Engineer: This site on the yeast protein YDL144C mixes charged side chains with small residues, exposed backbone and nonpolar patches. A binder has to cover that surface while compensating the polar groups it takes away from water. Ours is a nanobody, with each chain numbered sequentially.

Target: MSRILVIGAGGVGVITALSLWLKKESDVSLVVRSDYDRVLKHGYTIESCDYGRLEGWRPHHIYSSVEDAASAADNQGYNYIVVTTKNIIDGPVNSRVSNIIRPVLEKNKELHGPQLTTHILLVQNGIDIEKEIWAEFPREQYRYTVLSGIQLIGSTKIGSGHISQVGQDHLSCGAFDPQDAAAIQAANDFVRMYSNEGQNFVEFDPRVRYSRWKKLLYNAAINTSTALVGLDVPRCLEFGVNKKSTEIEVFHPAMREIIAIAASEGIIIEEEFITMFTEITRKKVFKPSMCVDCEKGQLMELEVILGNPIRIAKRNGVATPTLSILYNLLVLVQAKLKERKGLLKFDEKTATLVDE

Starting nanobody: EVQLVESGGGLVKPGGSLRLSCAASGFTFSSYAAAWFRQAPGKEREFVSAISSGGRTVYADSVKGRFTISRDNAKNSLYLQMNSLRAEDTAVYYCAAKYPKTYDWGQYDYWGQGTLVTVSS

Predicted starting complex, target first:
């Protein structure tokens, strides 16, 4: 029976834990931070279009921190670490994925040495998100694989211990390294453990980097633009000059730049996806996730969605005039959010940042 | 032994045309994505164009409409037709190839030695 630690107890993390728990093939642990006491006493109330209504639900184990999960007296090591948190690499150092998972990797190594391979599943947006893991955990010292989860789900925490899922769960899971047989096997095993008799849709992804670059067309052009202006997609399209300028002058150029960057990395994305992604939410009056995060006063996944592709473009000599404008304006929005959270201080007497 | 060998570079006047070739050997070229990069003196290498194993193409904005990438899998060859050449197109042009399923650390697997294109009056 696989031992699985799910990190992040937002709408995605809780539904991920529930799906694994319902399959009855896994020992499921969930890290629950601010809601820990509430969930310990009362469990979750879950209203799911896929799984129905549950009251008082808990996975097999809950912890208030990753450190507590790793140091628990009955911890026998985790086969899977599933990271569902937002990936804010320009945020606090302790919020970096490598720092979040380190206590578990160290404990697994202490308990089992090389006999336990740890499967790290990143259910996060963006590209190059696996590179931090490779850089921080040398393969001669740690036994692990890195897996990609691309999840499309409408699941939200609507109160302490209360989850509402109104969009069907769709997960694509694959290996970042398509030549790593152990990673491929672990991804297929996770697909099996996550699948719930047609109640959700889960599939193995044989081309993880292609899939992530393709999704980036939407994230880098539309999530970013909506977050910058605080509008849903239909409003962005209808409010444009002649109802055309947003798609012609902003969305399409940004998507073409992403296609060129991906091609400079050897990943060829079909141009018809520009039209497909422009149209997929044209008639859906709700805000993409980055826009919602910004309006809630939460930090955005800015670097993994825009910063990383721009850095690749600079290295490969690809021009990004549209993406660079979006990025530099959103850096200011992110700084504003950081200032409101106390993560950045501006001295108004000197008109300068206070050095950290 | 894997090789990519570029040819067809030379001196050409502004507004002129030139066709570059890249001969591939030592691997199954038809299964690879292929690309052209260029590097002007004192500058970083820049992306020019790519073509998938199935023939889909991508161009940098600076060359779109002027350059055409193509491939002939029967001859294991990659081509770049360059029209309406400008002084800023002066560079060493490199052929590159990538197997699509190789782990993508962001680099092409094989590179040629380059061919010099000079656009000058």
């Amino acid at each position: 029976m696989s031992r699985i630690l799910v990190i992040g107890a937002g709408g995605v993390g809780v539904i991920t834990a529930l799906s694994l728990w319902l399959k009855k093939e896994s020992d499921v642990s969930l890290v629950v931070r601010s809601d820990y006491d509430r969930v310990l006493k009362h469990g979750y109330t879950i209203e799911s279009c896929d799984y129905g209504r549950l009251e008082g639900w808990r996975p097999h184990h809950i912890y208030s921190s990753v450190e507590d999960a790793a140091s628990a007296a009955d911890n026998q090591g985790y086969n899977y670490i599933v990271v569902t948190t937002k990936n804010i690499i320009d945020g606090p150092v302790n919020s970096r994925v490598s720092n979040i998972i380190r206590p578990v990797l160290e404990k697994n190594k202490e308990l089992h040495g090389p006999q336990l391979t740890t499967h790290i599943l990143l259910v996060q947006n963006g590209i190059d998100i696996e590179k931090e893991i490779w850089a921080e955990f040398p393969r001669e010292q740690y036994r692990y694989t890195v897996l990609s989860g691309i999840q499309l789900i409408g699941s939200t925490k609507i109160g302490s211990g209360h989850i509402s899922q109104v969009g069907q769960d769709h997960l694509s899971c694959g290996a970042f390294d398509p030549q790593d047989a152990a990673a491929i096997q672990a991804a297929n095993d996770f697909v099996r453990m996550y699948s719930n008799e047609g109640q959700n849709f889960v599939e193995f992804d044989p081309r993880v980097r292609y899939s992530r670059w393709k999704k980036l067309l939407y994230n880098a052009a539309i999530n970013t633009s909506t977050a910058l202006v605080g509008l849903d997609v239909p409003r962005c399209l209808e409010f444009g000059v002649n109802k055309k300028s947003t798609e012609i002058e902003v969305f399409h150029p940004a998507m073409r730049e992403i296609i060129a960057i991906a091609a400079s990395e050897g990943i060829i994305i079909e141009e018809e996806f520009i039209t497909m992604f422009t149209e997929i939410t044209r008639k859906k009056v709700f805000k993409p996730s980055m826009c919602v995060d910004c309006e809630k006063g939460q930090l955005m996944e800015l670097e993994v969605i825009l910063g990383n592709p721009i850095r690749i473009a600079k290295r490969n000599g690809v021009a990004t005039p549209t993406l660079s404008i979006l990025y530099n304006l959103l850096v200011l929005v992110q700084a504003k959010l950081k200032e409101r959270k106390g993560l950045l201080k501006f001295d108004e007497k000197t008109a300068t940042l206070v050095d950290e | 032994e894997v090789q990519l060998v570029e040819s067809g570079g030379g001196l050409v006047k502004p507004g002129g045309s030139l066709r570059l070739s890249c001969a591939a050997s030592g691997f199954t070229f038809s299964s690879y994505a292929a690309a052209w990069f260029r590097q002007a003196p004192g500058k970083e290498r820049e992306f020019v164009s790519a073509i998938s194993s199935g023939g889909r193409t991508v161009y940098a904005d600076s060359v779109k409409g002027r350059f055409t990438i193509s491939r002939d899998n029967a001859k294991n060859s990659l081509y770049l037709q360059m029209n309406s050449l400008r002084a800023e197109d002066t560079a060493v042009y490199y052929c590159a190839a990538k197997y699509p399923k190789t782990y993508d650390w962001g680099q092409y697997d094989y590179w040629g030695q380059g061919t010099l294109v000079t656009v000058s009056s």

Analyst: All structures and effects on binding here are computed, not measured. At the start, binder Phe47, Val58 and Tyr108 gather around target Ala263 and Ser264, while Tyr103 and Trp105, in the binder's CDR3 loop, meet target Trp134.

Engineer: The first trial changes CDR3 lysine 101 to tyrosine and aspartate 104 to asparagine. Before I order it, does it hurt binding?

Analyst: No, it's predicted to be essentially neutral, so the start remains the running best. Lys101 grazes target Pro178 and Gln179, while Asp104 rests against target Ile267 and hydrogen-bonds through its backbone to target Arg209. The variant can't be placed reliably enough to compare contacts.

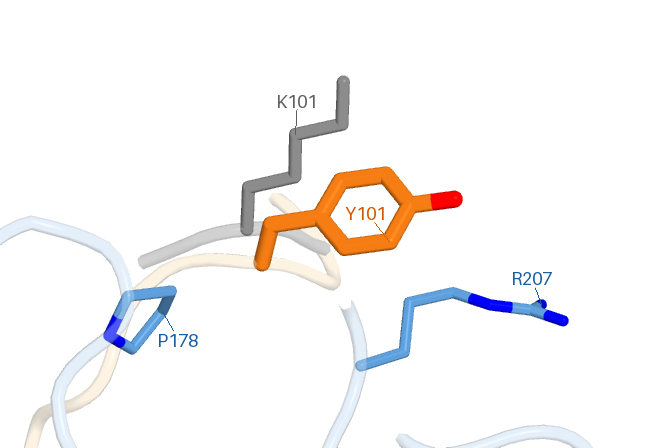
Lysine 101 to tyrosine near target Pro178 and Arg207, with the old side chain gray, the new one orange and target residues blue. The close-ups each come from a single predicted structure, whose polar contacts are dashed; the discussion ignores those that don't recur across predictions.

Engineer: Label lysine 101 to arginine, with aspartate 104 to asparagine, as gain, loss or neutral.

Analyst: A predicted gain, and both carry forward. Arg101 brushes target Pro178, Pro206 and Arg207, while Asn104 loses the aspartate's contacts. With Asn104 present, arginine therefore does better than tyrosine, though such faint contacts don't explain why.

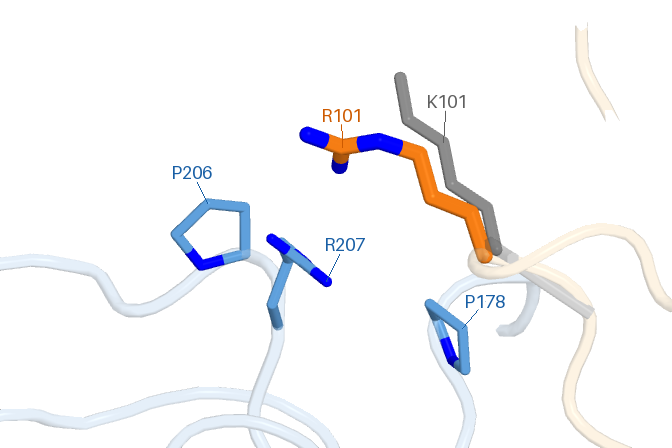
Lysine 101 to arginine, with target Pro178, Pro206 and Arg207.

Engineer: Is binding enhanced by serine 53 to glutamate in CDR2, plus tyrosine 99 to threonine, arginine 101 to lysine and asparagine 104 to lysine in CDR3?

Analyst: Yes, greatly, in the prediction, and this becomes the running best. Positions 53 and 99 have no lasting contact before or after. Position 101 shifts its light touch to target Gln179, and Lys104 just reaches target Arg209. The contacts don't account for so large a gain, and no single substitution can take credit.

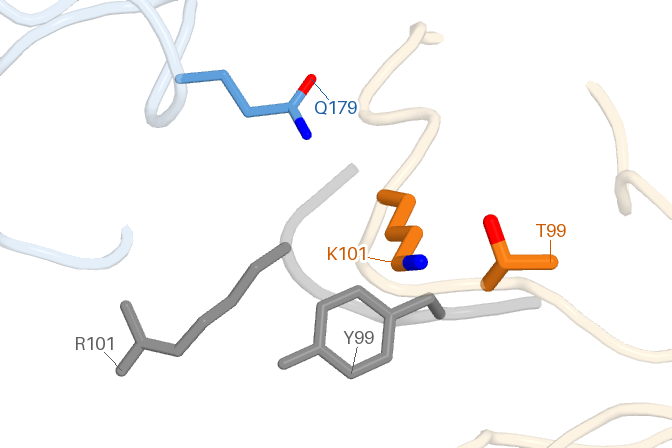
Arginine 101 to lysine and tyrosine 99 to threonine, with target Gln179 and the old binder overlaid on the new pose.

Engineer: Do alanine 33 to valine in CDR1 and glycine 106 to tyrosine in CDR3 tighten or loosen the complex?

Analyst: Neither; modelled binding is about the same, so the pair is dropped. Val33 lies against target Gly266 and Ile268, where alanine only skims Gly266. Tyr106 replaces glycine's faint contacts with a hydrogen bond to target Glu130 and packing against target Lys131 and Arg209. Binder Trp105 loses its contact with that lysine, so gains and losses may cancel.

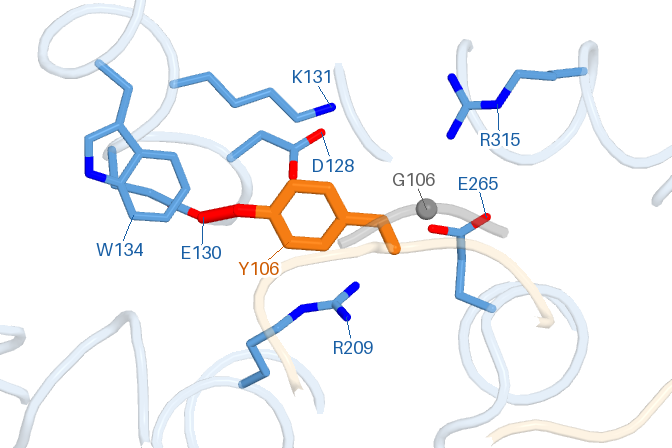
Glycine 106 to tyrosine, with target residues including Glu130, Lys131 and Arg209.

Engineer: Does glycine 54 to glutamate, in CDR2, hurt binding?

Analyst: No, it's computed to be essentially neutral, and it isn't kept. Neither residue holds a contact with the target, so the added charge probably faces water.

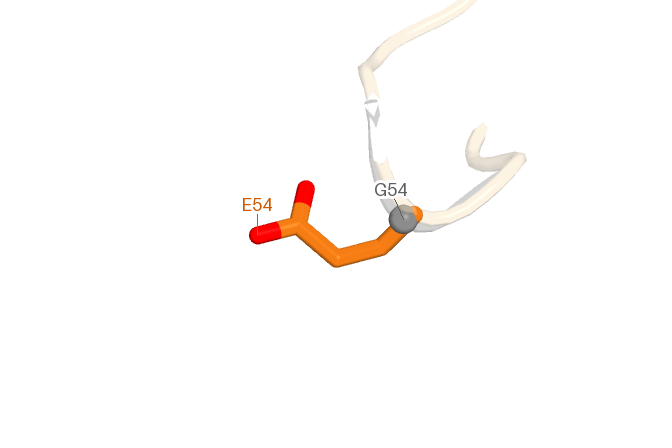
Glycine 54 to glutamate, with no target residue close enough to draw.

Engineer: Is lysine 104 to tyrosine a gain, a loss or neutral?

Analyst: A predicted loss, so Lys104 stays. Tyrosine gives up the slight contact with target Arg209 and finds no replacement. Neighbouring binder Tyr103 gains a backbone hydrogen bond to Arg209 but stops packing against it and target Pro178. The new ring may be unsettling the loop.

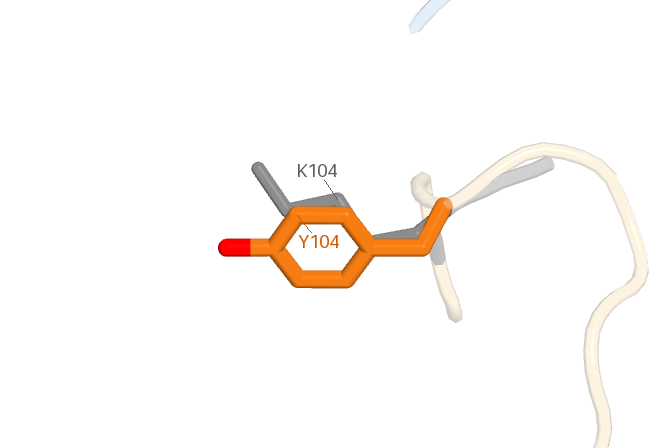
Lysine 104 to tyrosine, with no target residue near enough to show.

Engineer: Is binding enhanced by glycine 106 to histidine?

Analyst: No, predicted binding is essentially unaltered, and glycine stays. Glycine skims target Arg209, Ser264, Glu265 and Arg315, while histidine only grazes target Lys131 and Glu265, apparently trading one loose fit for another.

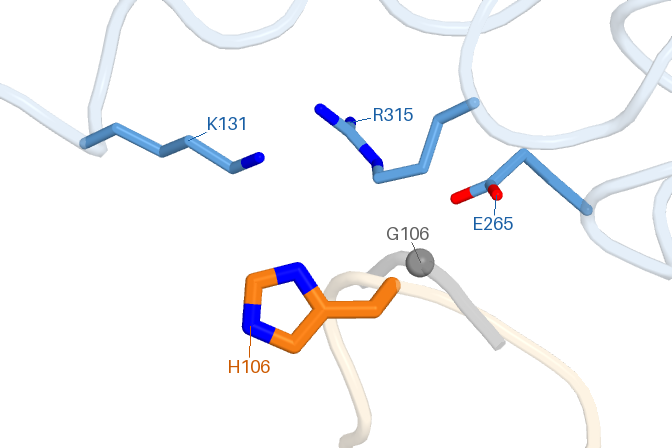
Glycine 106 to histidine, with target Lys131, Glu265 and Arg315.

Engineer: Take serine 31 to aspartate and alanine 33 to valine in CDR1, with aspartate 61 to glutamate in the framework. Tighter or looser?

Analyst: The modelled complex tightens, and all three join the running best. Positions 31 and 61 make no stable contact in either form. Val33 again extends alanine's glancing touch into packing against target Gly266 and Ile268, which suits a branched nonpolar side chain. But valine brought no gain alongside Tyr106, so the credit belongs to the group.

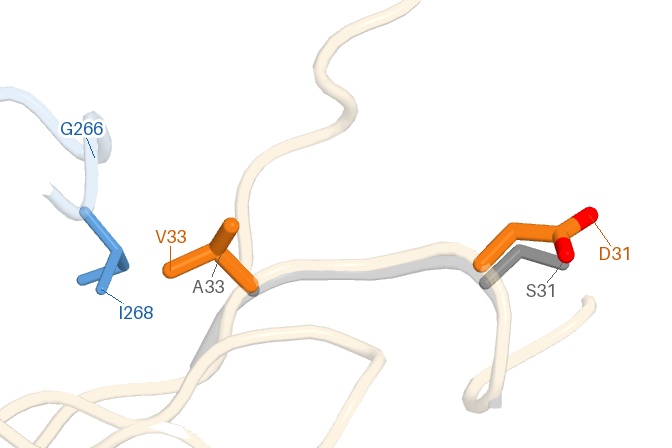
Alanine 33 to valine and serine 31 to aspartate, with target Gly266 and Ile268.

Engineer: On this background, does glycine 106 to histidine hurt binding?

Analyst: No, it's again predicted to be neutral and isn't adopted. Glycine's backbone now hydrogen-bonds to target Glu265; histidine bonds instead to target Asp128, Lys131 and Arg209. Those bonds may only repay the cost of removing water from polar groups.

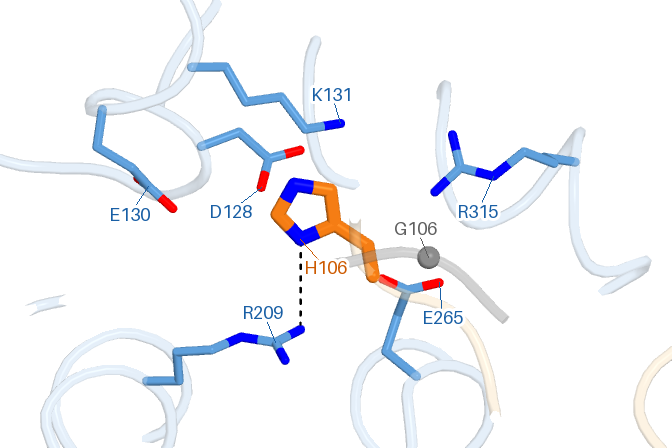
Glycine 106 to histidine, with target residues including Asp128, Lys131 and Arg209.

Engineer: How would you label threonine 99 to asparagine together with glycine 106 to histidine?

Analyst: Neutral in the prediction, leaving the running best unchanged. Position 99 still has no steady partner. His106 keeps the backbone bond to target Glu265, adds hydrogen bonds to target Asp128, Glu265 and Arg315, and leans on target Ile312. Its changing partners between trials suggest it has no strongly preferred placement.

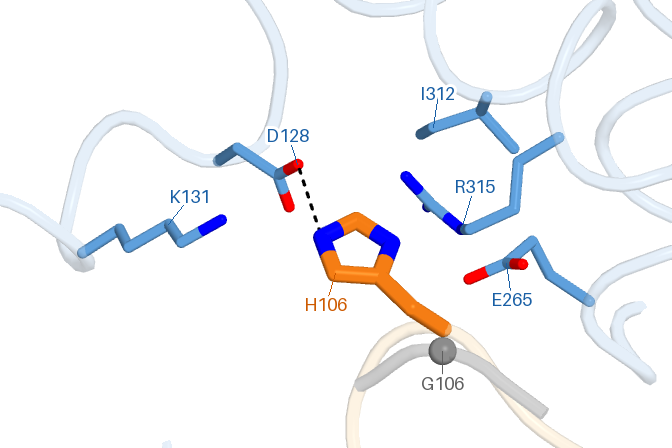
Glycine 106 to histidine, with target residues including Asp128, Glu265, Ile312 and Arg315.

Engineer: Does alanine 60 to valine, in the framework, enhance binding?

Analyst: No, computed binding is essentially unaltered, and alanine stays. Neither side chain engages the target, so the extra bulk seems to have nothing to cover.

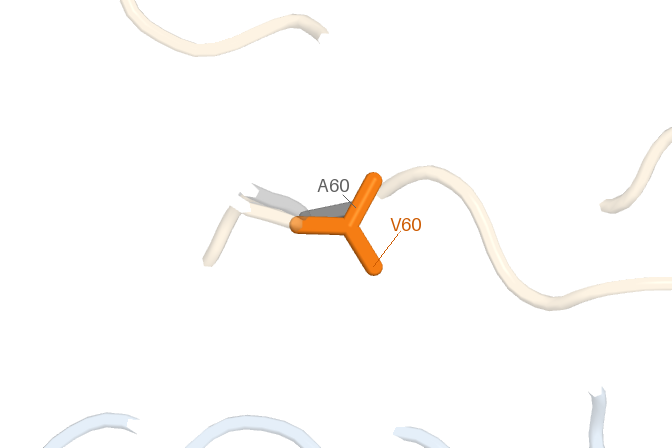
Alanine 60 to valine, with no target residue within drawing range.

Engineer: Do lysine 104 to arginine and glycine 106 to histidine tighten or loosen the complex?

Analyst: Neither, in the model, and they aren't kept. Arg104 loses lysine's light contact with target Arg209, while His106 replaces glycine's backbone bond with hydrogen bonds to target Asp128 and Glu265. Binder Tyr103 gains a bond to target Arg209 but loses contacts with target Glu130, Trp134 and Asp177, which may offset any benefit.

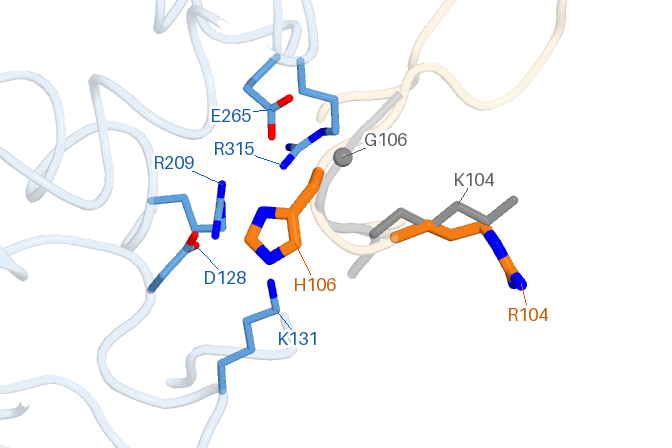
Glycine 106 to histidine and lysine 104 to arginine, with target residues including Asp128, Arg209 and Glu265.

Engineer: Before I order glutamate 53 to serine, glycine 106 to histidine and tyrosine 108 to tryptophan, does that combination hurt binding?

Analyst: No, it's predicted to help slightly, and becomes the running best. Position 53 remains without a stable contact. His106 trades glycine's backbone bond for hydrogen bonds to target Asp128, Glu265 and Arg315. In CDR3, Tyr108 bonds to the target backbone at Ala263 and Gly266; Trp108 bonds at Ser264 and covers Ser264 through Gly266. A broad ring plausibly suits that exposed backbone, but this trial doesn't isolate it.

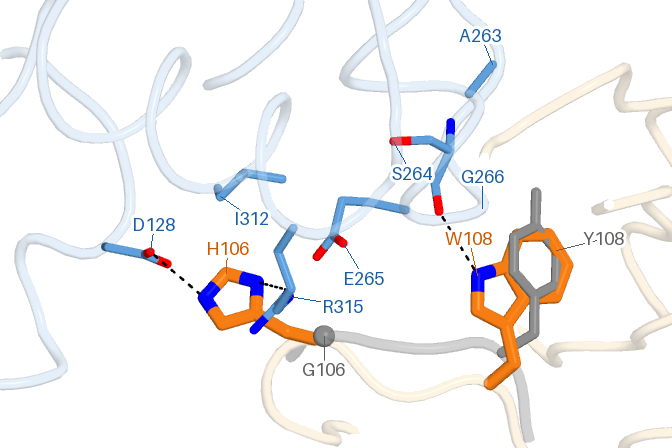
Tyrosine 108 to tryptophan and glycine 106 to histidine, with target residues including Asp128, Ser264, Glu265 and Gly266.

Engineer: Gain, loss or neutral for valine 33 to alanine, glutamate 61 to aspartate and histidine 106 to glycine?

Analyst: A large predicted loss, so none is kept. Ala33 no longer reaches target Ile268, Gly106 retains only a faint touch on target Glu265, and position 61 has no steady contact either way. Since histidine alone was neutral earlier, lost valine packing is a reasonable suspect. Still, His106 may matter more beside Trp108, and Glu61 can't be excluded.

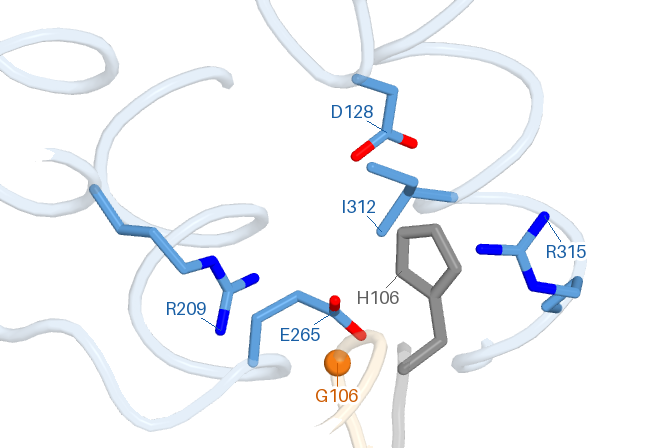
Histidine 106 to glycine, with target Asp128, Arg209, Glu265, Ile312 and Arg315.

Engineer: Which design is best overall?

Analyst: The one from the trial that introduces Trp108. It differs from the start by Asp31, Val33, Glu61, Thr99, Lys104, His106 and Trp108, and is predicted to bind far better, with a confidently modelled interface.

Final nanobody: EVQLVESGGGLVKPGGSLRLSCAASGFTFSDYVAAWFRQAPGKEREFVSAISSGGRTVYAESVKGRFTISRDNAKNSLYLQMNSLRAEDTAVYYCAAKTPKTYKWHQWDYWGQGTLVTVSS

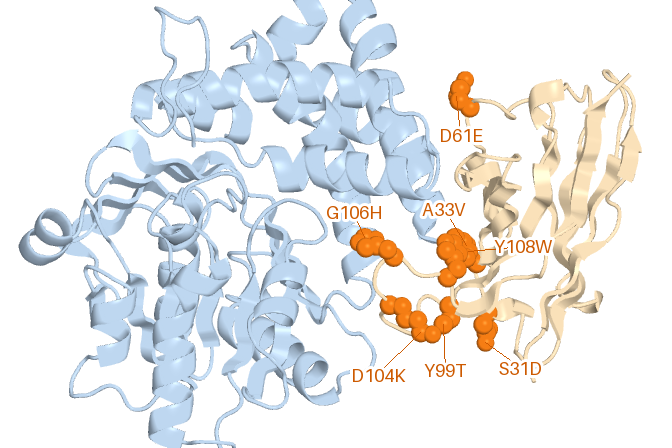
The final complex, with the target pale blue, the binder pale orange and side chains that differ from the start as orange spheres.

Engineer: So what does this target want from a binder?

Analyst: The predictions favor nonpolar and aromatic cover over the target stretch from Ile259 to Ile268, supplied by binder Val33, Phe37, Phe47, Val58 and Trp108. Beside it, they favor rings that combine packing with polar character: binder Tyr103 at target Glu130 and Trp134, Trp105 at target Lys131, and His106 at target Asp128, Glu265 and Arg315. Binder Arg56 adds a positive charge against target Glu270 and Glu272. Several of these positions are never varied, so their roles rest on modelled contacts alone.

Avoid tyrosine in place of binder Lys104, and avoid reverting positions 33, 61 and 106 together. Expect little from lone substitutions at noncontacting positions 54 and 60, or from extra hydrogen bonds at 106 alone. Every predicted gain comes from a combination, so the predictions favor keeping the final substitutions together.